# Mutating an antibody Fv against a structural head protein

The target is a structural head protein: MQHVTVKTMNSGLKVIDLDGIRLKEKNIIQLRSIMNHDAAKQSSAFMHHDSQFNNVRIEFWREPSARIISLIKDAVA

The starting Fv, with heavy chain (HC) and light chain (LC) each numbered sequentially: VH: EVQLVQSGAEVKKPGSSVKVSCKASGYTSTINNIHWVRQAPGQSLEWIGYIDTGAGYTDYNQKFKNRATLTVDNPTNTAYMELSSLRSEDTAFYYCVNIFDLRFYWGQGTLVTVSS VL: DIQLTQSPSTLSASVGDRVTITCRASESLGEGELIGLTWFQQKPGKAPKLLMYAVSKLHSGVPSRFSGSGSGTEFTLTISSLQPDDFATYYCQQILGPRFSFGQGTKVEVK

The predicted pose of the binder on its target:
């Protein structure tokens, strides 16, 4: 089960780190689709996908809403 | 500390293409994003686009969407920006930028001059 | 797209002066804990150098004479006592979604 936890970096930047071992291709596709959702744009979300280890980091340059967090949780459930 | 080293200055004719490289070094971890920004002499900065270096996901400023292509070669830790159908107003310094934890790491810039 | 308008476009000042540069956004950048409003310094022929991020957070190695403030649509960069090294062009920048926006720049030049 993939845990979705919002972490705060030293700068104050909010991030979600997703373990690539627990991610399938369908999860990656759905996460990328979510980045085009209004909730992601309003949170200034950036998705980074490390193809070597399949890890994903989502950075929020603006405070993430409950909506975008819920969408991410559903995508990796 | 990330260091970004860009390819050298280029002189191009209108209608041609240019491909600027940006090699990341200084720390062995793979960087996960590169933004491209340009600045015409004496003008403001202008965002071209962004690439996720892992999966190659890209997003472009609408102004450049049909002419700019961002790519990455992960084995060499090098990102590329190609701009086609060049015109004189594309004369600018082109910068690659990596962002980590709100810190901006800029390449040294590549002057691209478009003239007859 | 969010437009950033800086004022003044050019500022003449002397060493020791207090300098204030304003950046106005066409729509609110937010009121919360994190606002992606950044200030850069650029000297001729060089890449922009990060000064401040998240409105008021000083980047490592930047002198404390630089400060930033603001929220919503109006933000300021202040240099409390201008030094010879501070004659440069200053840019504000914001990020909402994938797009960066940049102010047009404020050139601080010797009086």
């Amino acid at each position: 089960m993939q845990h979705v936890t919002v972490k705060t970096m030293n700068s104050g930047l909010k991030v979600i780190d997703l373990d690539g071992i627990r991610l399938k291709e369908k999860n990656i596709i759905q996460l990328r689709s979510i980045m085009n959702h209004d909730a992601a744009k309003q949170s200034s979300a950036f998705m980074h996908h490390d193809s070597q280890f399949n890890n994903v980091r989502i950075e929020f340059w603006r405070e993430p809403s409950a909506r975008i967090i819920s969408l991410i949780k559903d995508a990796v459930a | 500390e990330v260091q970004l080293v860009q390819s050298g200055a280029e002189v191009k004719k209108p209608g041609s293409s240019v491909k600027v490289s940006c090699k990341a070094s200084g720390y062995t971890s793979t960087i996960n994003n590169i933004h491209w920004v340009r600045q015409a002499p004496g003008q403001s900065l202008e965002w071209i686009g962004y690439i996720d270096t892992g999966a190659g996901y890209t997003d472009y400023n609408q102004k450049f969407k049909n002419r700019a292509t961002l790519t990455v070669d992960n084995p060499t830790n090098t990102a590329y920006m190609e701009l086609s159908s060049l015109r004189s107003e594309d004369t600018a310094f082109y910068y690659c930028v990596n962002i980590f934890d709100l810190r901006f790491y800029w390449g040294q810039g590549t002057l691209v001059t478009v003239s007859s | 797209d969010i437009q950033l308008t800086q004022s003044p476009s050019t500022l003449s000042a002397s060493v020791g002066d207090r300098v204030t540069i304003t950046c106005r956004a066409s729509e609110s950048l937010g009121e919360g804990e994190l606002i992606g409003l950044t200030w850069f310094q650029q000297k001729p022929g060089k890449a922009p150098k990060l000064l401040m991020y998240a409105v008021s957070k000083l980047h490592s190695g930047v002198p404390s004479r630089f400060s930033g403030s603001g929220s919503g649509t109006e933000f300021t960069l202040t240099i409390s006592s201008l030094q010879p090294d501070d004659f440069a062009t200053y840019y504000c920048q914001q990020i909402l979604g994938p797009r960066f926006s940049f102010g047009q720049g404020t050139k601080v030049e010797v009086k």

All structures and binding effects here are predicted by computation, not measured in a laboratory.

1. Would HC Y57V/LC G32D tighten or loosen the grip on the target? Tighten it, the prediction says. In CDR-H2, tyrosine only grazes target N36, whereas the compact valine rests against target R32. In CDR-L1, aspartate brings a negative charge near target R62, though contact is faint. The pose also shifts, so neither mutation can take sole credit. Both enter the working design.

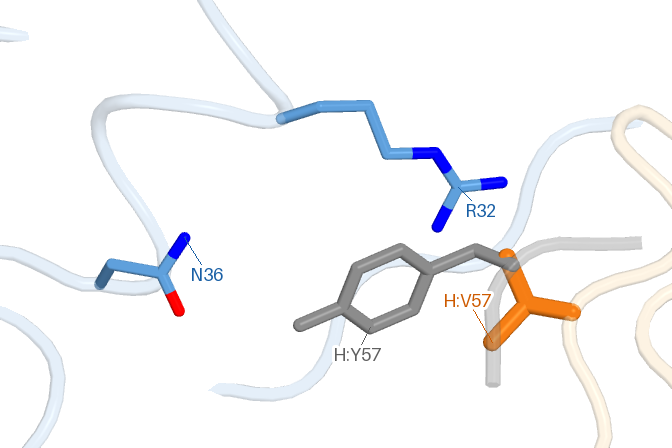
HC Y57V beside target R32 and N36, with the old side chain gray, the new one orange and target residues blue. Throughout, dashed lines are the polar contacts of just the one model drawn; the text follows the consensus of the predictions, so the two can differ.

2. Would one expect HC A55F/HC L102V/LC L96N to bind less well than the working design? No, better binding is predicted. The large phenylalanine reaches target I28 and H49, where alanine made little contact. Valine in CDR-H3 keeps target S11 and W61 but lets go of L13. In CDR-L3, asparagine trades leucine's contact with target W61 for a hydrogen bond to S44. Any of these could contribute, and all three carry forward.

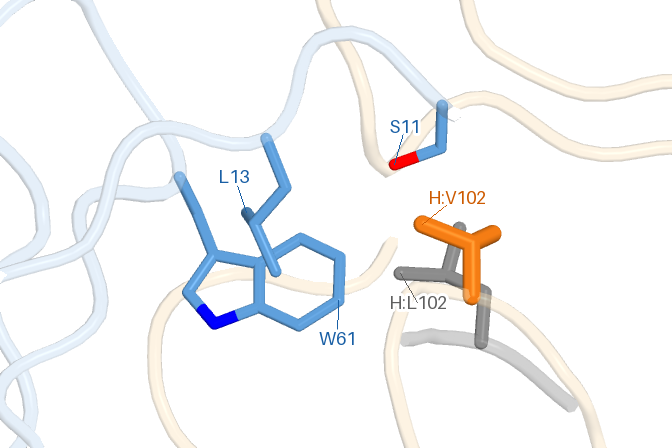
HC L102V with target S11, L13 and W61.

3. How is binding affected by HC G54D/HC F100D? Very badly in the prediction, which yields no reliable complex. Before, HC G54 bonded backbone to backbone with target H49, and HC F100 lay against target M9. Losing a flexible glycine or swapping a ring for a charge could each be disruptive, but without a trustworthy structure the cause stays open.

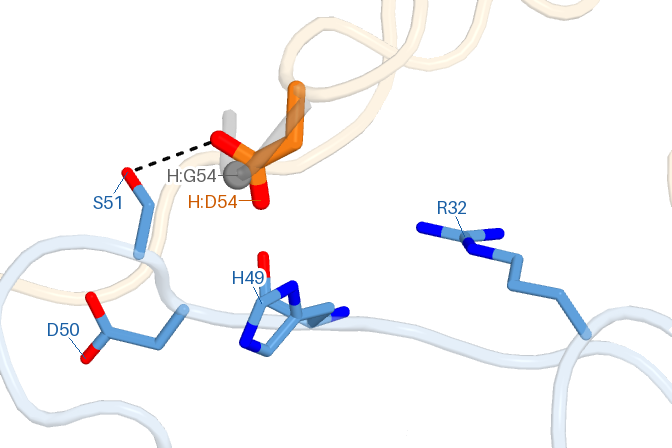
HC G54D with target R32, H49, D50 and S51.

4. Is the LC N96D variant's binding stronger or weaker? Weaker, as modelled. Aspartate replaces the hydrogen bond to target S44 with a salt bridge to R62. That sounds attractive, but the pose moves and HC N33 and HC Y50 lose hold of target H48. The new charge pair apparently fails to pay for the rearrangement, so asparagine stays.

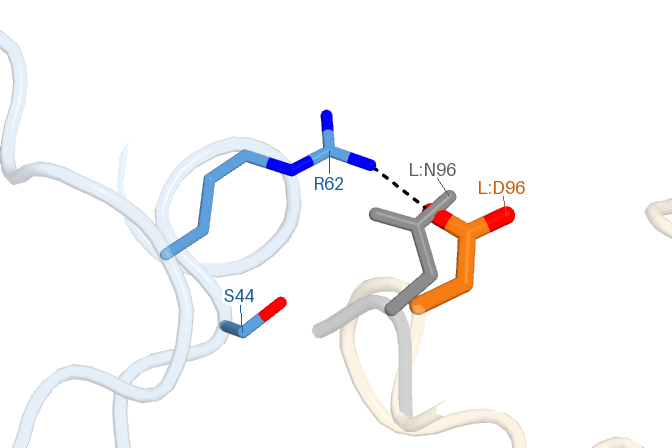
LC N96D with target S44 and R62, the old binder overlaid on the new pose.

5. Say we engineer in HC D101H/LC Y53N: gain, loss or no real change? A large predicted loss. Histidine leaves aspartate's partners, target M9 and S11, for R57 and E59. In the LC framework, asparagine replaces tyrosine's packing against target S11 with a bond to its backbone and contact with W61. The Fv shifts, again pulling HC N33 and HC Y50 off target H48, which may outweigh the new bonds.

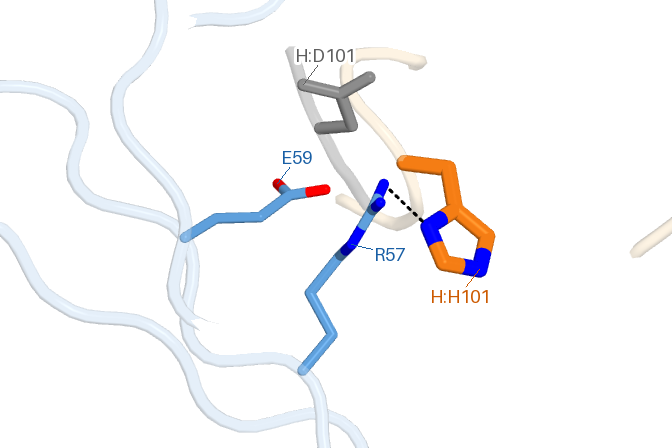
HC D101H with target R57 and E59, the old binder overlaid on the new pose.

6. Does HC N33Y/HC V102T/LC L29Y weaken the interaction? Yes, it is predicted to. HC Y33 extends asparagine's contact with target H48 to F46 and M47, but the pose shifts and HC Y50 loses F46 and H48. The polar HC T102 touches target L13 instead of S11 and W61, while LC 29 has no lasting contact either way. The new tyrosine may merely displace existing contacts, though this trial cannot separate the three mutations.

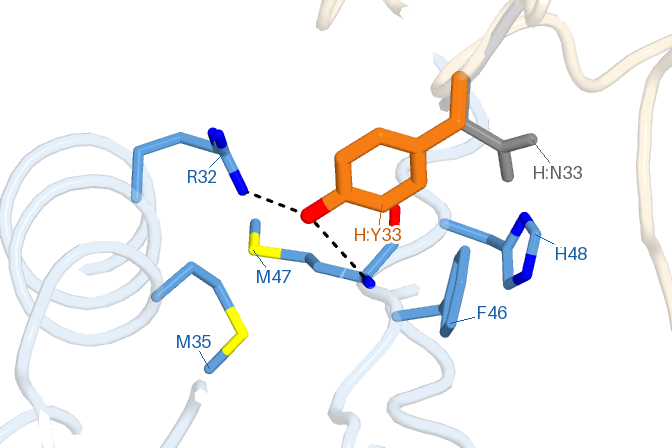
HC N33Y with target R32, M35, F46, M47 and H48, the old binder overlaid on the new pose.

7. Would HC N32Y/LC L29I tighten or loosen the grip? Likely neither, by the computation. In CDR-H1, asparagine sat against target H48, while tyrosine only brushes F46. LC 29 still finds no steady partner. The Fv docks differently, so the tie says little about either side chain in the previous pose. The working design is unchanged.

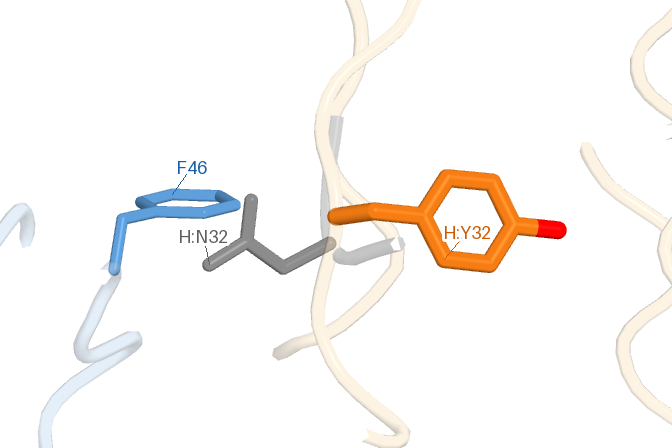
HC N32Y with target F46, the old binder overlaid on the new pose.

8. Should we anticipate poorer binding from HC R103K/LC I35L? No, the prediction improves. Neither arginine nor lysine at HC 103 holds the target, and leucine meets the same target G12, L13 and W61 as isoleucine. These contacts do not explain the gain. The pose shifts, however: HC T30 now bonds to target S51, HC N32 bonds to the H49 backbone, and HC N33 moves from H48 to F46. Both mutations are kept.

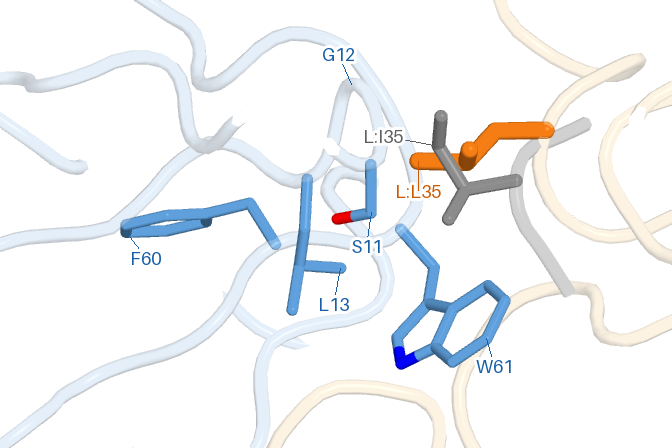
LC I35L with target S11, G12, L13, F60 and W61.

9. What does HC H35R do to binding? It lowers predicted binding sharply. Histidine and arginine both touch target F46, but the variant loses the bonds from HC T30 to target S51 and from the HC I99 backbone to H48. A long, charged side chain probably fits poorly where a compact ring sat beside this phenylalanine.

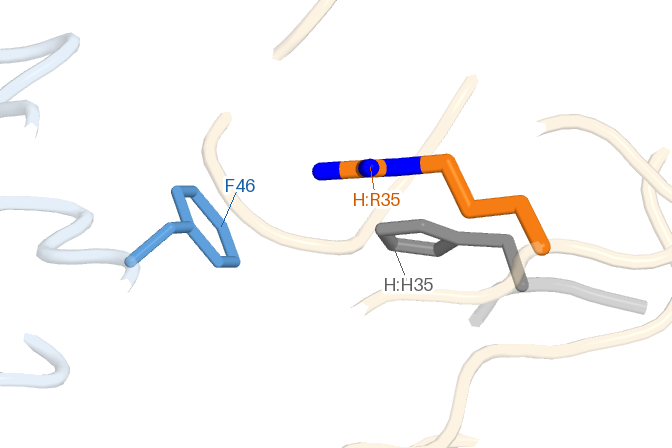
HC H35R with target F46.

10. Stronger or weaker with LC L35A/LC N96S? Much weaker, the model says. Leucine covered target G12, L13 and W61, while alanine scarcely reaches W61 and R62. Asparagine, by now hydrogen-bonded to target R62, gives way to a serine that only skims S44. Shortening both plausibly leaves the interface underfilled, and the shifted pose also breaks LC K57's bond to the target S11 backbone.

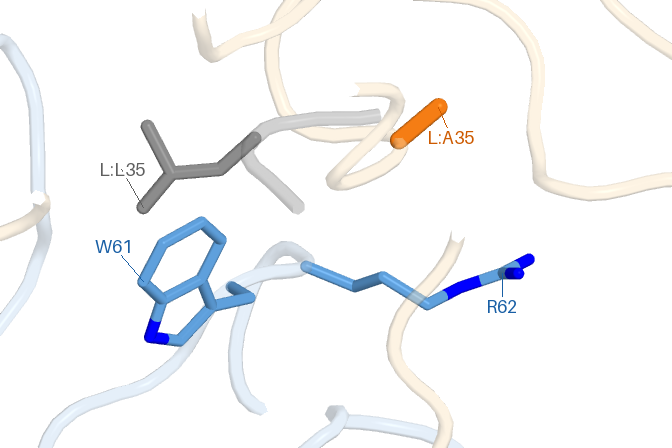
LC L35A with target W61 and R62, the old binder overlaid on the new pose.

11. Suppose we introduce HC F100M/LC K57N: do we gain or lose? We lose heavily, going by the prediction. Phenylalanine now spans target H48, R57 and E59, and methionine retains only H48. In CDR-L2, the shorter asparagine cannot keep lysine's hydrogen bond to the target S11 backbone. Both mutations give up contacts, so either or both may be responsible.

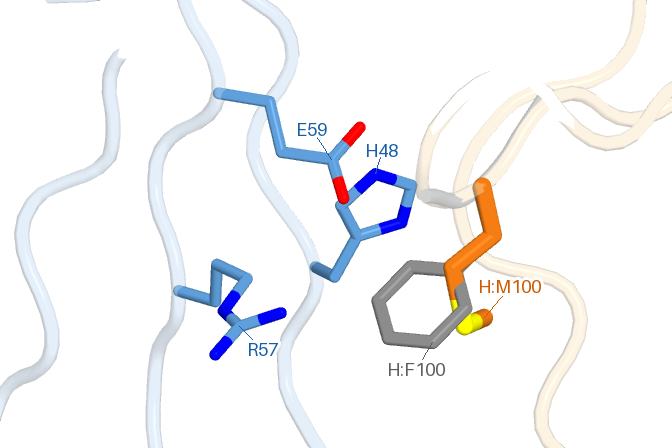
HC F100M with target H48, R57 and E59.

12. Does LC D32Y/LC P98M weaken the interaction? Yes, and the computed drop is large. Tyrosine gives up the salt bridge that aspartate has formed with target R62 and hardly engages its surroundings. Methionine contacts target A45 and F46 instead of proline's K41, while HC H35 loses F46. LC E33 picks up a salt bridge to R62, yet this does not rescue the pair.

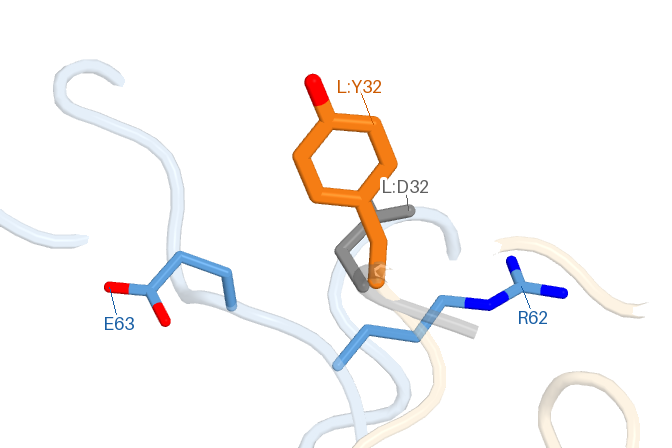
LC D32Y with target R62 and E63.

13. Would HC N98S firm up the grip or loosen it? Loosen it, as modelled. Asparagine only just reaches target H48, and serine has no lasting contact. Elsewhere, HC F100 loses target R57, and the bonds from HC T30 to target S51 and HC T53 to R32 disappear. Asparagine may therefore matter mainly by supporting the loops around it.

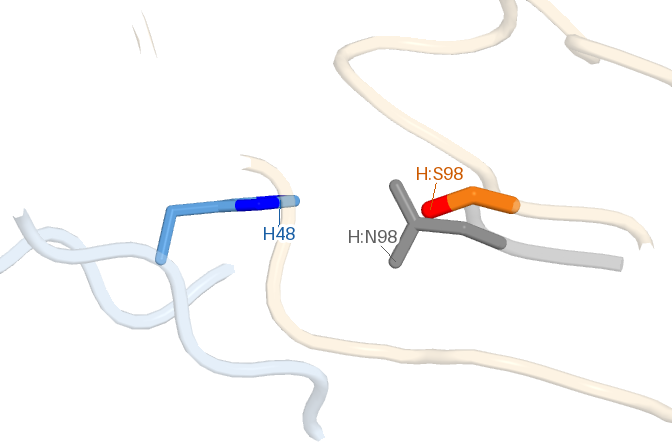
HC N98S with target H48.

14. Would one expect LC P98Q to bind less well than the working design? No, tighter binding is expected. Proline simply leans on target K41. Glutamine keeps that contact, adds F46 and hydrogen-bonds to the backbones of target M35 and A45. Its long side chain ends in an amide, offering bonds that neither proline nor the earlier methionine can match, which likely explains the gain. It joins the working design.

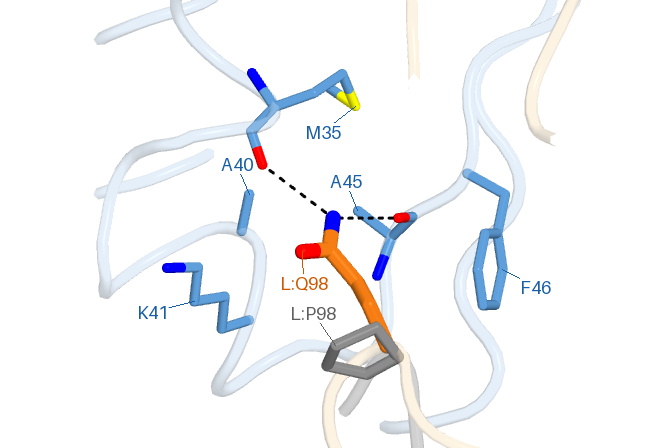
LC P98Q with target M35, A40, K41, A45 and F46.

15. How does HC F100V affect binding? Negatively, in the prediction. Valine makes only glancing contact with target H48 and E59 and misses R57, all of which phenylalanine covered. This trial isolates the position and suggests that being hydrophobic is not enough: the site seems to need the reach and flat face of the ring.

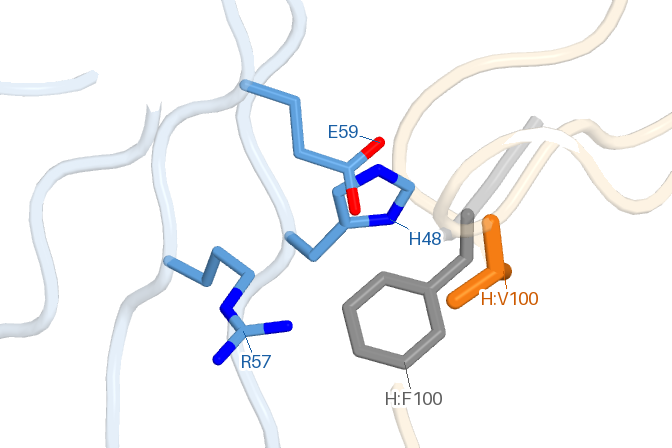
HC F100V with target H48, R57 and E59.

16. Which word fits HC F100V/LC L35F/LC G97I, stronger or weaker? Weaker, by a wide predicted margin. Valine again gives up most of the ring's contacts. LC F35 meets the same target G12, L13 and W61 as leucine, and LC I97 keeps glycine's backbone bond to target S44 while adding K41. The pose shifts and HC H35 leaves target F46. Since the drop exceeds that of HC F100V alone, one or both bulkier LC residues probably add a cost.

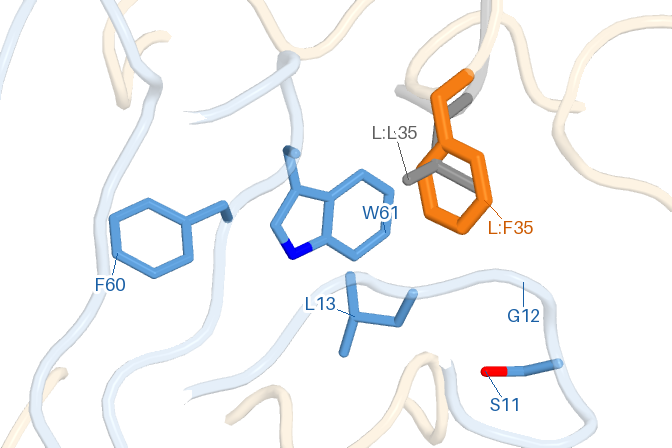
LC L35F with target S11, G12, L13, F60 and W61.

17. Say we make HC T28N/HC N32D: gain, loss or little change? A predicted loss. HC N28 reaches target Q52, where threonine made only faint contacts nearby, but HC S29 loses its bond to target S51. HC D32 stays against target H48 and keeps the bond to the H49 backbone, yet drops asparagine's hydrogen bonds to R32 and H48. Those lost bonds may account for the decline.

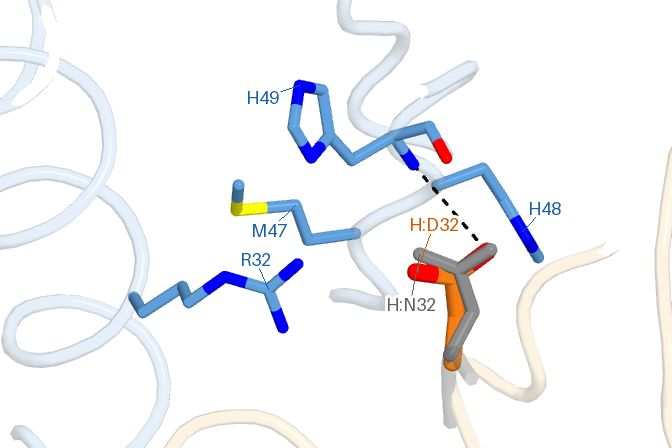
HC N32D with target R32, M47, H48 and H49.

The best design overall comes from trial 14 and carries HC A55F/Y57V/L102V/R103K and LC G32D/I35L/L96N/P98Q. Its modelled interface is confident, and it is predicted to bind far better than the start.

Its sequence: VH: EVQLVQSGAEVKKPGSSVKVSCKASGYTSTINNIHWVRQAPGQSLEWIGYIDTGFGVTDYNQKFKNRATLTVDNPTNTAYMELSSLRSEDTAFYYCVNIFDVKFYWGQGTLVTVSS VL: DIQLTQSPSTLSASVGDRVTITCRASESLGEDELLGLTWFQQKPGKAPKLLMYAVSKLHSGVPSRFSGSGSGTEFTLTISSLQPDDFATYYCQQINGQRFSFGQGTKVEVK

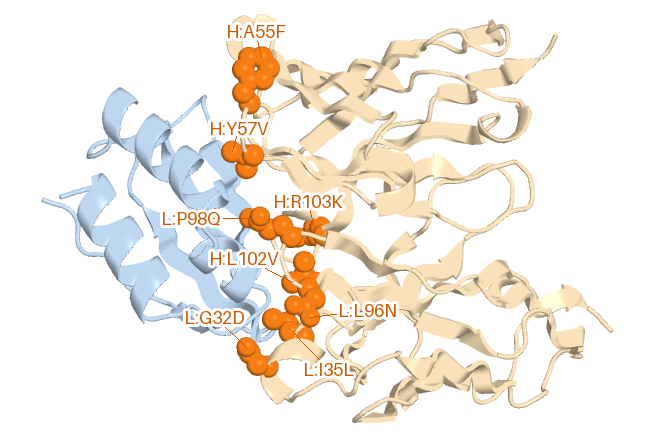
The final complex, with the target pale blue, the binder pale orange and side chains that differ from the start as orange spheres.

So what does this target want? The predictions favor close-fitting, largely hydrophobic contacts around target F46 and W61. HC N33, H35 and Y50 and LC I95 surround F46, while HC I99 and V102 and LC L35 and I95 cover W61. They also favor an aromatic ring at HC 100, lying across target H48, R57 and E59.

Around this core, the predictions favor well-placed polar groups. Neutral amides serve at HC 32 for target R32 and H48, at LC 96 for R62, and at LC 98 for the M35 and A45 backbones. Aspartates at HC 52 and LC 32 pair with target R32 and R62, HC S29 and T30 bond to S51, and LC K57 reaches the S11 backbone.

On their own, arginine at HC 35, serine at HC 98, valine at HC 100 and aspartate at LC 96 each lower predicted binding and are best avoided. Shrinking or enlarging LC L35 and replacing the glycines at HC 54 and LC 97 also look risky, though these were tested only alongside other mutations.